A binder for this site on a Fic/DOC family protein from Methanomethylovorans faces a mixed chemical problem. The surface is largely helical, and its nonpolar side chains lie among charged and polar ones. Covering the former releases ordered water, but burying the latter is costly unless the binder supplies new partners for them. The binder here is a nanobody of 116 residues. All structures and binding effects described below are predicted by computation, and none has been measured.

Target sequence: MYIVTADNIKDIHDEVIANSGGSPGVLIIGTLEHISFECNRKQRAFVKAAVALHGVVTMHPFFDGNKRTGLAIAYVILRSHGYELQAEEEDIIDFLLQVACYKVDLKGVEEWFRKSTVRA

Starting nanobody: QVQLQESGGGLVQAGGSLRLSCVASGRVPRPLEMVWFRQAPGKERKFVAAIFLSYTNYAESVKGRFTISRDNAKNTVHLQMNSLKPEDTAVYYCHSFDISNFRFYWGKGTQVTVSS

Computed backbone of the complex, before any changes:
């Protein structure tokens, strides 16, 4: 996924809710458009994935599933650029909680991806 | 727990075709992404193809020859491999990421051997 759209993020969210449960629905549509726009300005895989994850997790465009959706879209971006996420469940949960609590900025997310992925 | 089972591997002549299948079973959530990797003897595991929703991605070395597809009703992913080359010889692994539980699952692999 080299081009990110608001519809892509929404489609991924719909699938996340179907798998995990929770209330469907977009809380703020303009936020999805903003996140997609900022993602598409970036060429590097880790930066693009970081904008997607950090944006979805911290700006809360959905009622539920923002952490899972943010991770899912970032994961798809990384895979499409030839990277495999290698992290334990506990590390992923802790990382997402830290992002959601504003303890990790964009650069911190990029660094976490660099440490937590391998070239596939 | 999700269990992944590959099938469809075997010996085939160069230029031939094989169709791999990966069936997800057990307590089966619908996985967000299903991925094929391959590993030649003594080499690192390499990405082959992935399917996520309606989106597909392929390694450059297999584009135009391999097609990944998904049958959600049977929790099955297929890899149609055409125009096979000796360099495609490897153990092919099915892989999934369960976003609900943040867990990665691997199959045991299926051998594909392409003879000259």
């Amino acid at each position: 996924m080299y081009i990110v759209t608001a519809d892509n993020i929404k489609d991924i969210h719909d699938e996340v809710i179907a798998n995990s449960g929770g209330s469907p629905g977009v809380l703020i549509i303009g936020t999805l458009e903003h996140i997609s726009f900022e993602c598409n300005r970036k060429q590097r895989a880790f930066v693009k994935a970081a904008v997607a994850l950090h944006g979805v997790v911290t700006m809360h465009p959905f009622f539920d599933g923002n952490k899972r959706t943010g991770l899912a879209i970032a994961y798809v971006i990384l895979r499409s650029h030839g990277y495999e996420l290698q992290a334990e469940e506990e590390d992923i949960i802790d990382f997402l909680l830290q992002v959601a609590c504003y303890k990790v900025d964009l650069k911190g997310v990029e660094e976490w991806f660099r440490k937590s992925t391998v070239r596939a | 727990q999700v269990q992944l089972q590959e099938s469809g591997g075997g010996l085939v002549q160069a230029g031939g075709s094989l169709r791999l299948s990966c069936v997800a079973s057990g307590r089966v959530p619908r996985p967000l992404e299903m991925v094929w990797f391959r590993q030649a003897p003594g080499k690192e595991r390499k990405f082959v193809a992935a399917i996520f929703l309606s989106y597909t991605n392929y390694a450059e070395s297999v584009k135009g020859r391999f097609t990944i597809s998904r049958d959600n009703a049977k929790n099955t992913v297929h890899l149609q491999m055409n125009s096979l080359k000796p360099e495609d010889t490897a153990v092919y692994y099915c892989h999934s990421f369960d976003i609900s539980n943040f867990r990665f699952y691997w199959g045991k692999g299926t051998q594909v051997t392409v003879s000259s």

Residues are numbered sequentially along each chain, without an antibody numbering scheme. Mutations are always in the nanobody, and each variant is compared with the parent sequence, the best design up to that point.

## Variant 1: P29R

Pro29, in CDR1, only grazes the target's Asn19. With P29R the design ranks better and becomes the parent sequence. Arg29 lightly touches the target's Ala18 and Asn19. So little contact hardly explains the gain, though removing proline may let the loop settle more comfortably.

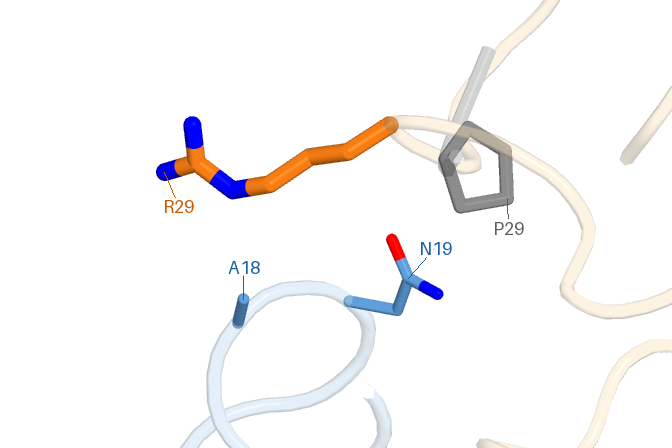
P29R beside target Ala18 and Asn19, with the old side chain in gray, the new one in orange and target residues in blue. Dashes in these pictures mark polar contacts in a single prediction; a bond that most other predictions lack is treated as absent in the text.

## Variant 2: R30K and F52M

Arg30 forms a salt bridge with the target's Glu15 and a hydrogen bond with its Asn19, while Phe52, in CDR2, rests against target Ile12, Tyr75 and Val76. The pair is predicted to bind far worse. Lys30 keeps the salt bridge but loses Asn19, and Met52 touches target Val76 and Arg79, leaving Ile12 and Tyr75. Either the lost hydrogen bond or the lost aromatic surface could be responsible.

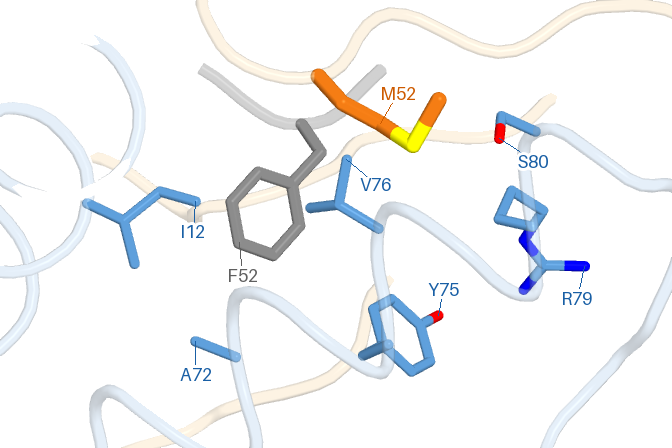
F52M among target residues including Ile12, Tyr75, Val76 and Arg79.

## Variant 3: L32Q

Leu32, in CDR1, lies against the target's Glu15 and Asn19. L32Q ranks far worse, and no reliable complex emerges. A polar amide may be costly to shelter from water at this position.

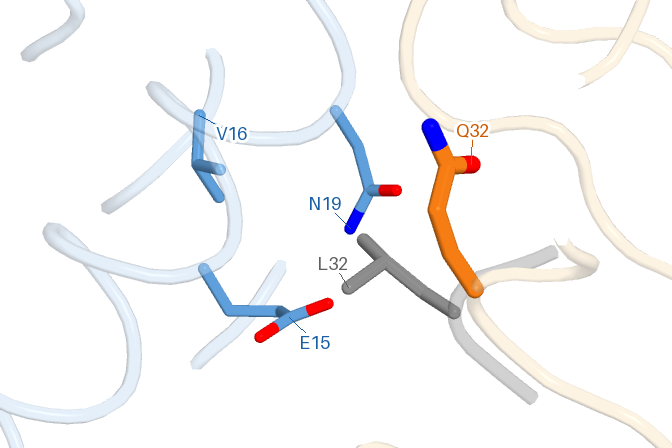
L32Q near target Glu15, Val16 and Asn19.

## Variant 4: R30I and F104L

These mutations replace Arg30, the partner of target Glu15 and Asn19, and Phe104, which touches target Leu85 from CDR3. Together they are expected to reduce affinity sharply, and the binding geometry becomes uncertain. Isoleucine cannot form arginine's polar bonds and leucine is smaller than phenylalanine, but the two effects cannot be separated.

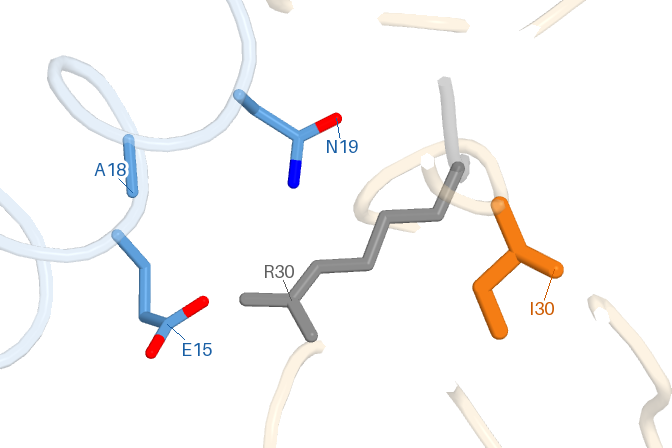
R30I near target Glu15, Ala18 and Asn19.

## Variant 5: F104P

Here only Phe104 changes, removing the ring that meets the target's Leu85. The mutation is predicted to be very harmful, leaving no trustworthy placement of the nanobody. Proline also restricts the backbone and lacks an amide hydrogen, so the damage may involve the shape of CDR3 as well as the lost contact.

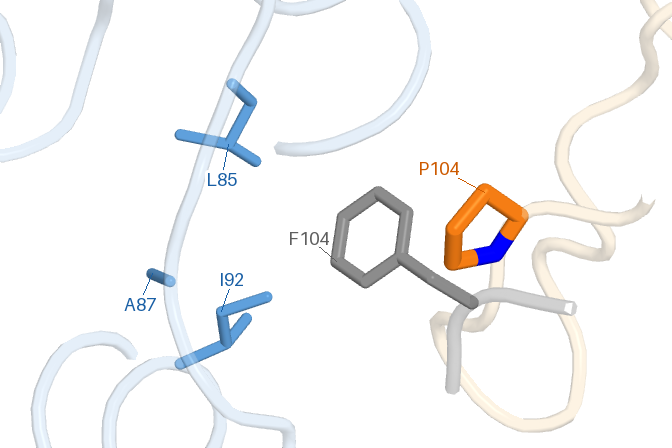
F104P near target Leu85, Ala87 and Ile92.

## Variant 6: L32M

Methionine replaces the leucine that meets target Glu15 and Asn19. L32M is predicted to be harmless but no improvement, so the parent sequence stays. Met32 makes no lasting contact with the target, and several contacts shift elsewhere. Set beside glutamine, this suggests that nonpolar character matters more at position 32 than those particular contacts.

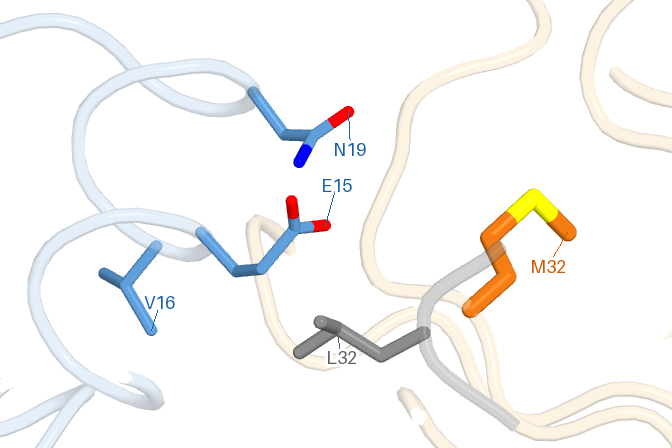
L32M near target Glu15, Val16 and Asn19.

## Variant 7: F97W

Phe97, in CDR3, sits against a hydrophobic patch formed by the target's Leu71, Tyr75 and Ile92. The F97W variant is predicted to bind far worse, and its position on the target is unresolved. The larger indole ring may not fit the space that a phenyl ring occupies.

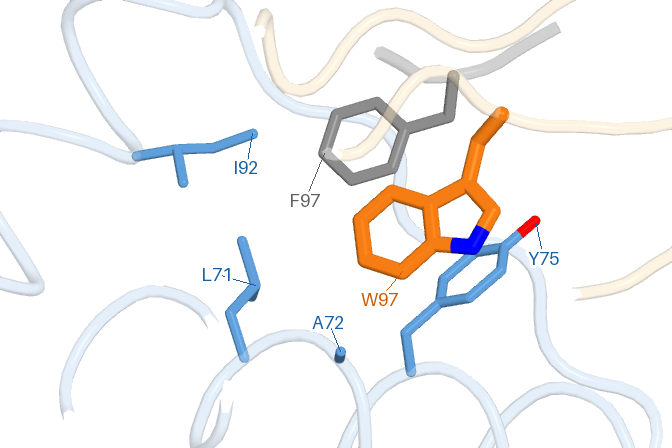
F97W beside target Leu71, Ala72, Tyr75 and Ile92.

## Variant 8: R29H and F102G

Arg29 brushes target Ala18 and Asn19, whereas Phe102 lies among target Arg68, Leu71, Glu89, Ile92, Ile93 and Leu96. This variant ranks far worse and yields no dependable complex. Stripping away so well surrounded a ring is the likelier cause, although a contribution from His29 cannot be excluded.

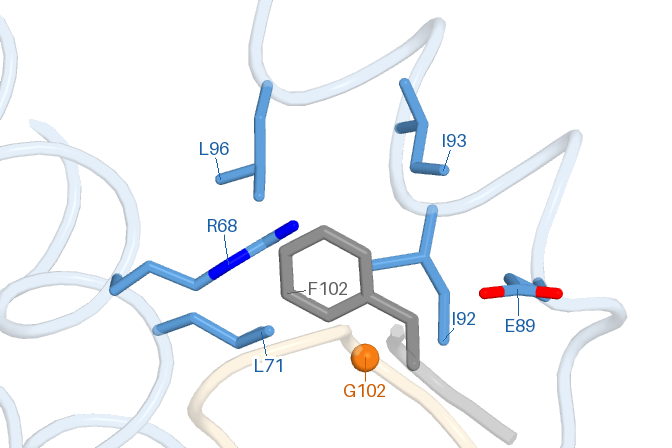
F102G amid target Arg68, Leu71, Glu89, Ile92, Ile93 and Leu96.

## Variant 9: E33S

Glu33, in CDR1, hydrogen-bonds to the target's Tyr75 and forms a salt bridge with its Arg79. E33S leaves predicted affinity about the same and is not retained. Ser33 just reaches Tyr75, while the nanobody's His95 gains a hydrogen bond to target Glu84 and its Phe47 meets Arg79. These gains may compensate, or the original polar bonds may only repay the cost of shedding water.

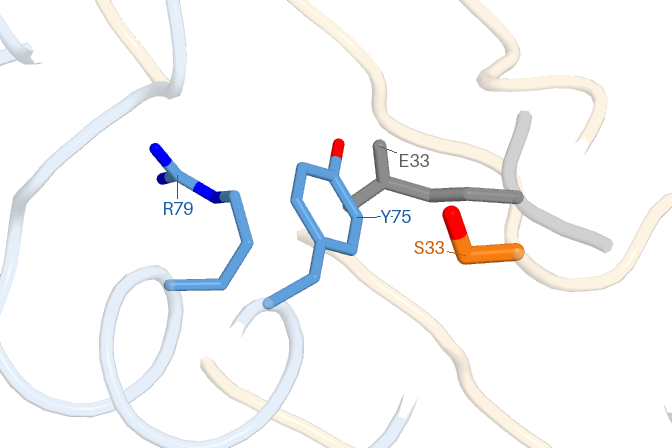
E33S beside target Tyr75 and Arg79.

## Variant 10: Y55L and F104M

Tyr55, in CDR2, touches target Met1 and Val76 and hydrogen-bonds to target Asn8, and Phe104 contacts target Leu85. Replacing both is predicted to be very harmful, with no credible binding mode. Two rings and a hydroxyl disappear at once, so neither mutation can be singled out.

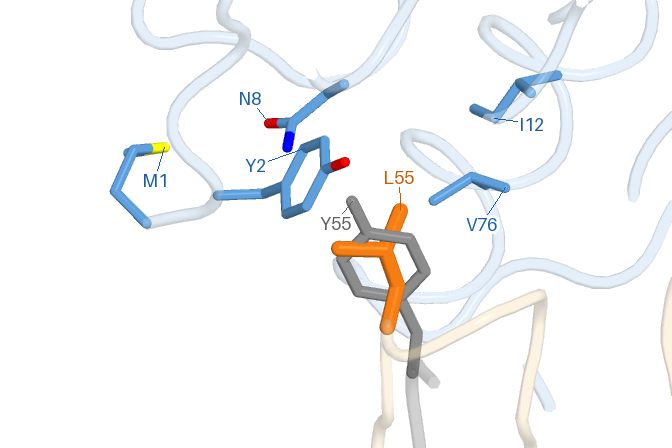
Y55L near target residues including Met1, Asn8 and Val76.

## Variant 11: F102Y

This mutation adds a hydroxyl to the ring lodged among the target's Arg68, Leu71, Glu89, Ile92, Ile93 and Leu96. F102Y is expected to enhance affinity, and it joins P29R in the parent sequence. Tyr102 keeps the same neighbors. Its hydroxyl may suit the charged border of this hydrophobic patch, but no new hydrogen bond appears to confirm that.

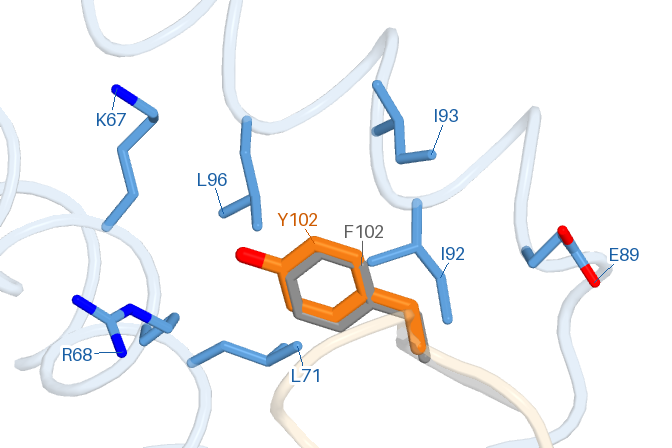
F102Y among target residues including Arg68, Leu71, Glu89, Ile92, Ile93 and Leu96.

## Variant 12: Y55T

In the current parent sequence, Tyr55 touches the target's Met1 and hydrogen-bonds to its Asn8. Y55T ranks about the same and is not adopted. Thr55 loses both interactions and only skims target Tyr2, while the nanobody's Phe52 picks up target Tyr75. The ring at position 55 seems dispensable, which casts some suspicion on F104M in variant 10.

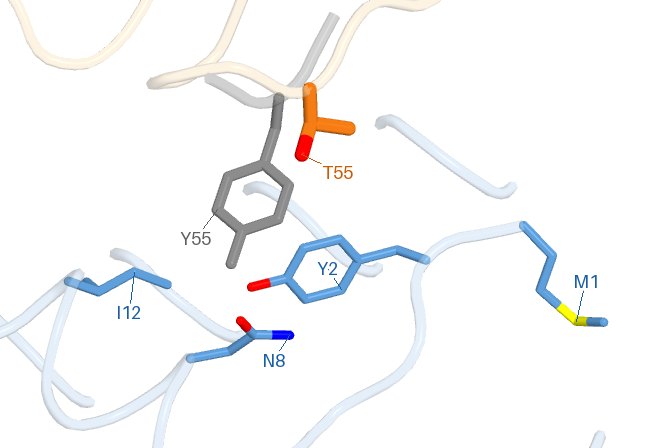
Y55T near target Met1, Tyr2, Asn8 and Ile12.

## Variant 13: F97L and F104Y

Phe97 spans target Leu71, Tyr75 and Ile92, and Phe104 meets target Leu85. The double mutant is predicted to bind far worse. Leu97 retains only Tyr75, while Tyr104 leaves Leu85, touches Ile92 and hydrogen-bonds to the backbone of target Ala87. Poorer coverage of the hydrophobic patch plausibly outweighs the new bond, though either mutation could contribute.

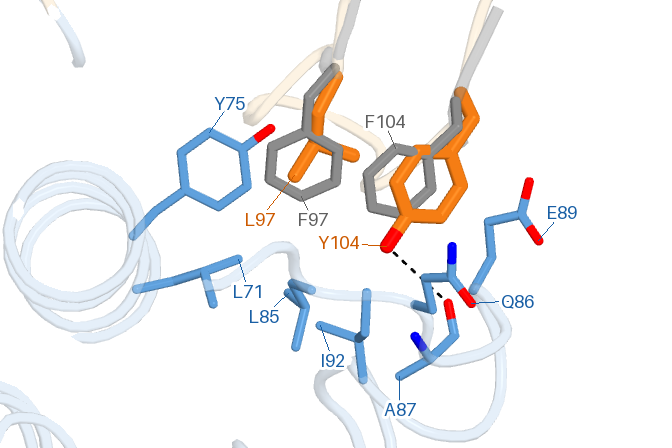
F97L and F104Y near target residues including Leu71, Tyr75, Leu85, Ala87 and Ile92.

## Variant 14: F97I

Isoleucine alone now replaces the ring that contacts target Leu71, Tyr75 and Ile92. A large reduction in affinity is expected. Like leucine, Ile97 reaches only Tyr75. Hydrophobicity is apparently not enough, since a shorter, branched side chain cannot span the patch as a flat ring does.

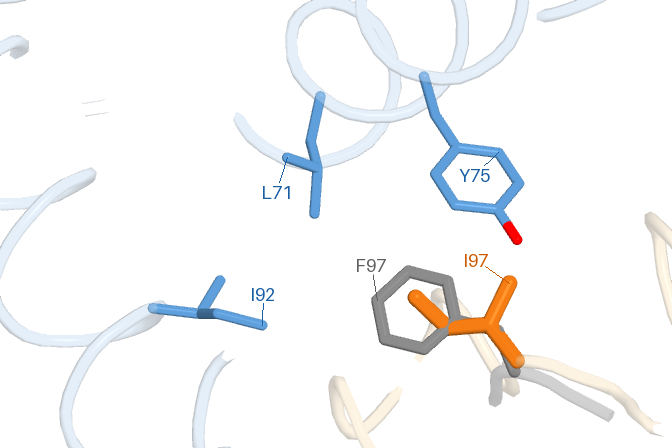
F97I beside target Leu71, Tyr75 and Ile92.

## Variant 15: F52K and F97I

Phe52 covers target Ile12 and Val76, and Phe97 covers target Leu71, Tyr75 and Ile92. The combination ranks far worse, with no convincing docked structure. Lysine brings a charge to a nonpolar surface, but F97I is already damaging alone, so the cost of F52K remains unknown.

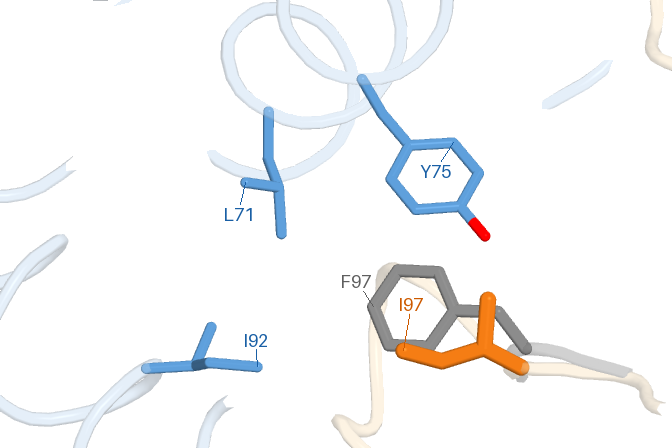
F97I beside target Leu71, Tyr75 and Ile92, with the variant laid onto the earlier design's pose.

## Variant 16: F97H

Histidine offers a different flat ring in place of Phe97 against the target's Leu71, Tyr75 and Ile92. This mutation is predicted to be very harmful, and the complex cannot be modelled with confidence. Imidazole is smaller and more polar than phenyl, so the site seems to demand both the size and the nonpolar face of phenylalanine.

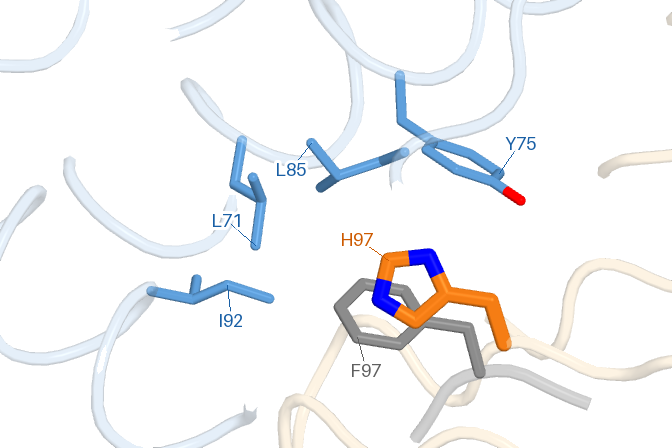
F97H near target Leu71, Tyr75, Leu85 and Ile92.

## Variant 17: T56I and R103K

Thr56, in CDR2, has no consistent contact with the target, while Arg103, in CDR3, forms a salt bridge with target Glu89. The variant is predicted to bind better, and both mutations enter the parent sequence. Ile56 likewise makes no lasting contact, and Lys103 preserves the salt bridge. The contacts do not explain the improvement, and neither mutation can claim it alone.

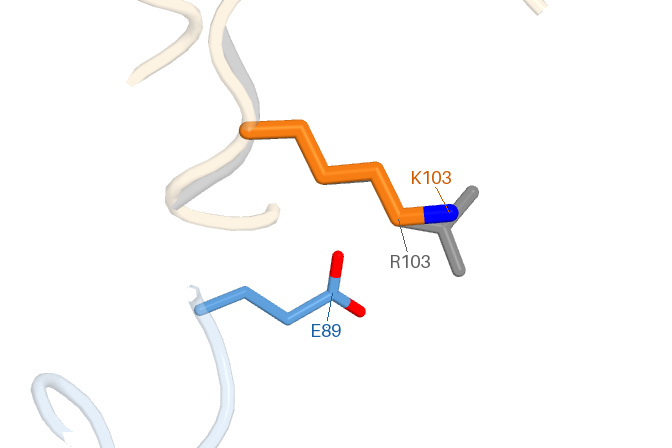
R103K beside target Glu89.

## Variant 18: S100T

Ser100, in CDR3, rests against the target's Ser20. S100T ranks worse, so serine stays. Thr100 touches target Asn19 as well as Ser20, showing that more contact need not help. Its extra methyl group may crowd this polar spot or strain the loop.

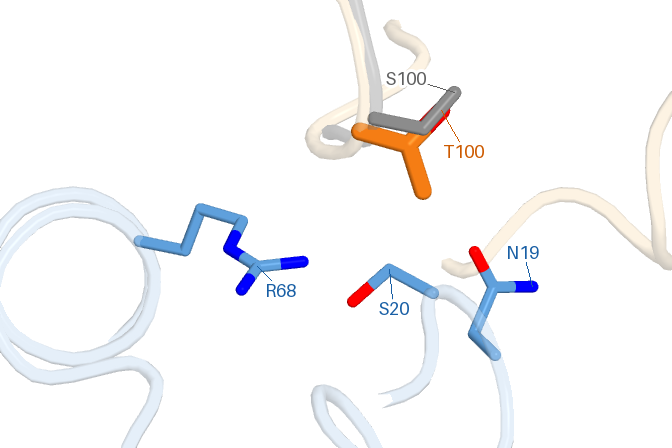
S100T near target Asn19, Ser20 and Arg68.

## Variant 19: I99V

Ile99, in CDR3, lies against the target's Arg68 and Leu71. Shortening it to valine is expected to reduce affinity, and the mutation is dropped. Val99 touches target Ala72 instead of either former partner, suggesting that isoleucine's extra carbon helps fill this space.

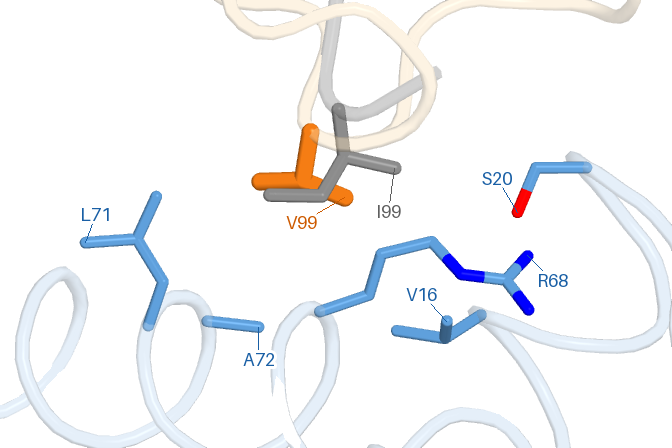
I99V among target residues including Arg68, Leu71 and Ala72.

## The resulting design

The best design overall is variant 17, carrying P29R, T56I, F102Y and R103K. It ranks far better than the starting nanobody, and its interface is predicted with confidence.

Final nanobody: QVQLQESGGGLVQAGGSLRLSCVASGRVRRPLEMVWFRQAPGKERKFVAAIFLSYINYAESVKGRFTISRDNAKNTVHLQMNSLKPEDTAVYYCHSFDISNYKFYWGKGTQVTVSS

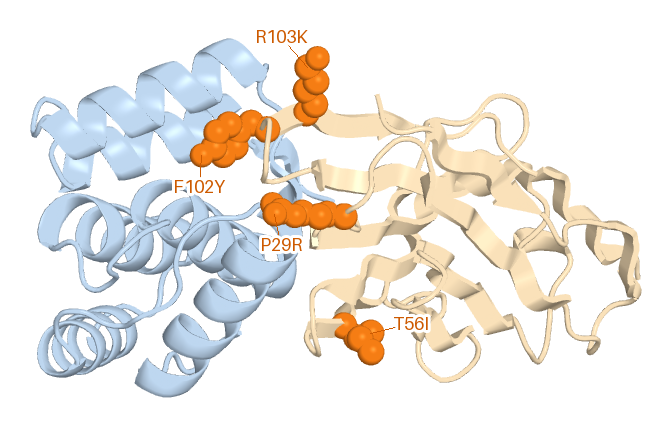
The whole final complex, with the target in pale blue, the nanobody in pale orange and the side chains that differ from the start as orange spheres.

## What the predictions favor at this site

The predictions favor close coverage of the hydrophobic surface around the target's Leu71, Tyr75 and Ile92 by CDR3. Nanobody position 97 calls for phenylalanine, with larger, aliphatic and more polar replacements all faring badly. At position 102 tyrosine is preferred to phenylalanine, at 99 isoleucine to valine, and at 100 serine to threonine. Phe104 against target Leu85 and Phe52 against target Ile12 and Val76 are worth keeping, although most evidence for them comes from paired mutations.

Around this core, the favored design pairs Arg30 with target Glu15 and Lys103 with target Glu89, and has arginine rather than proline at position 29. Position 32 accepts leucine or methionine, while positions 33 and 55 each tolerate a small polar residue. The changes to avoid are glutamine at 32, proline at 104, and any that remove the rings from positions 97 and 102.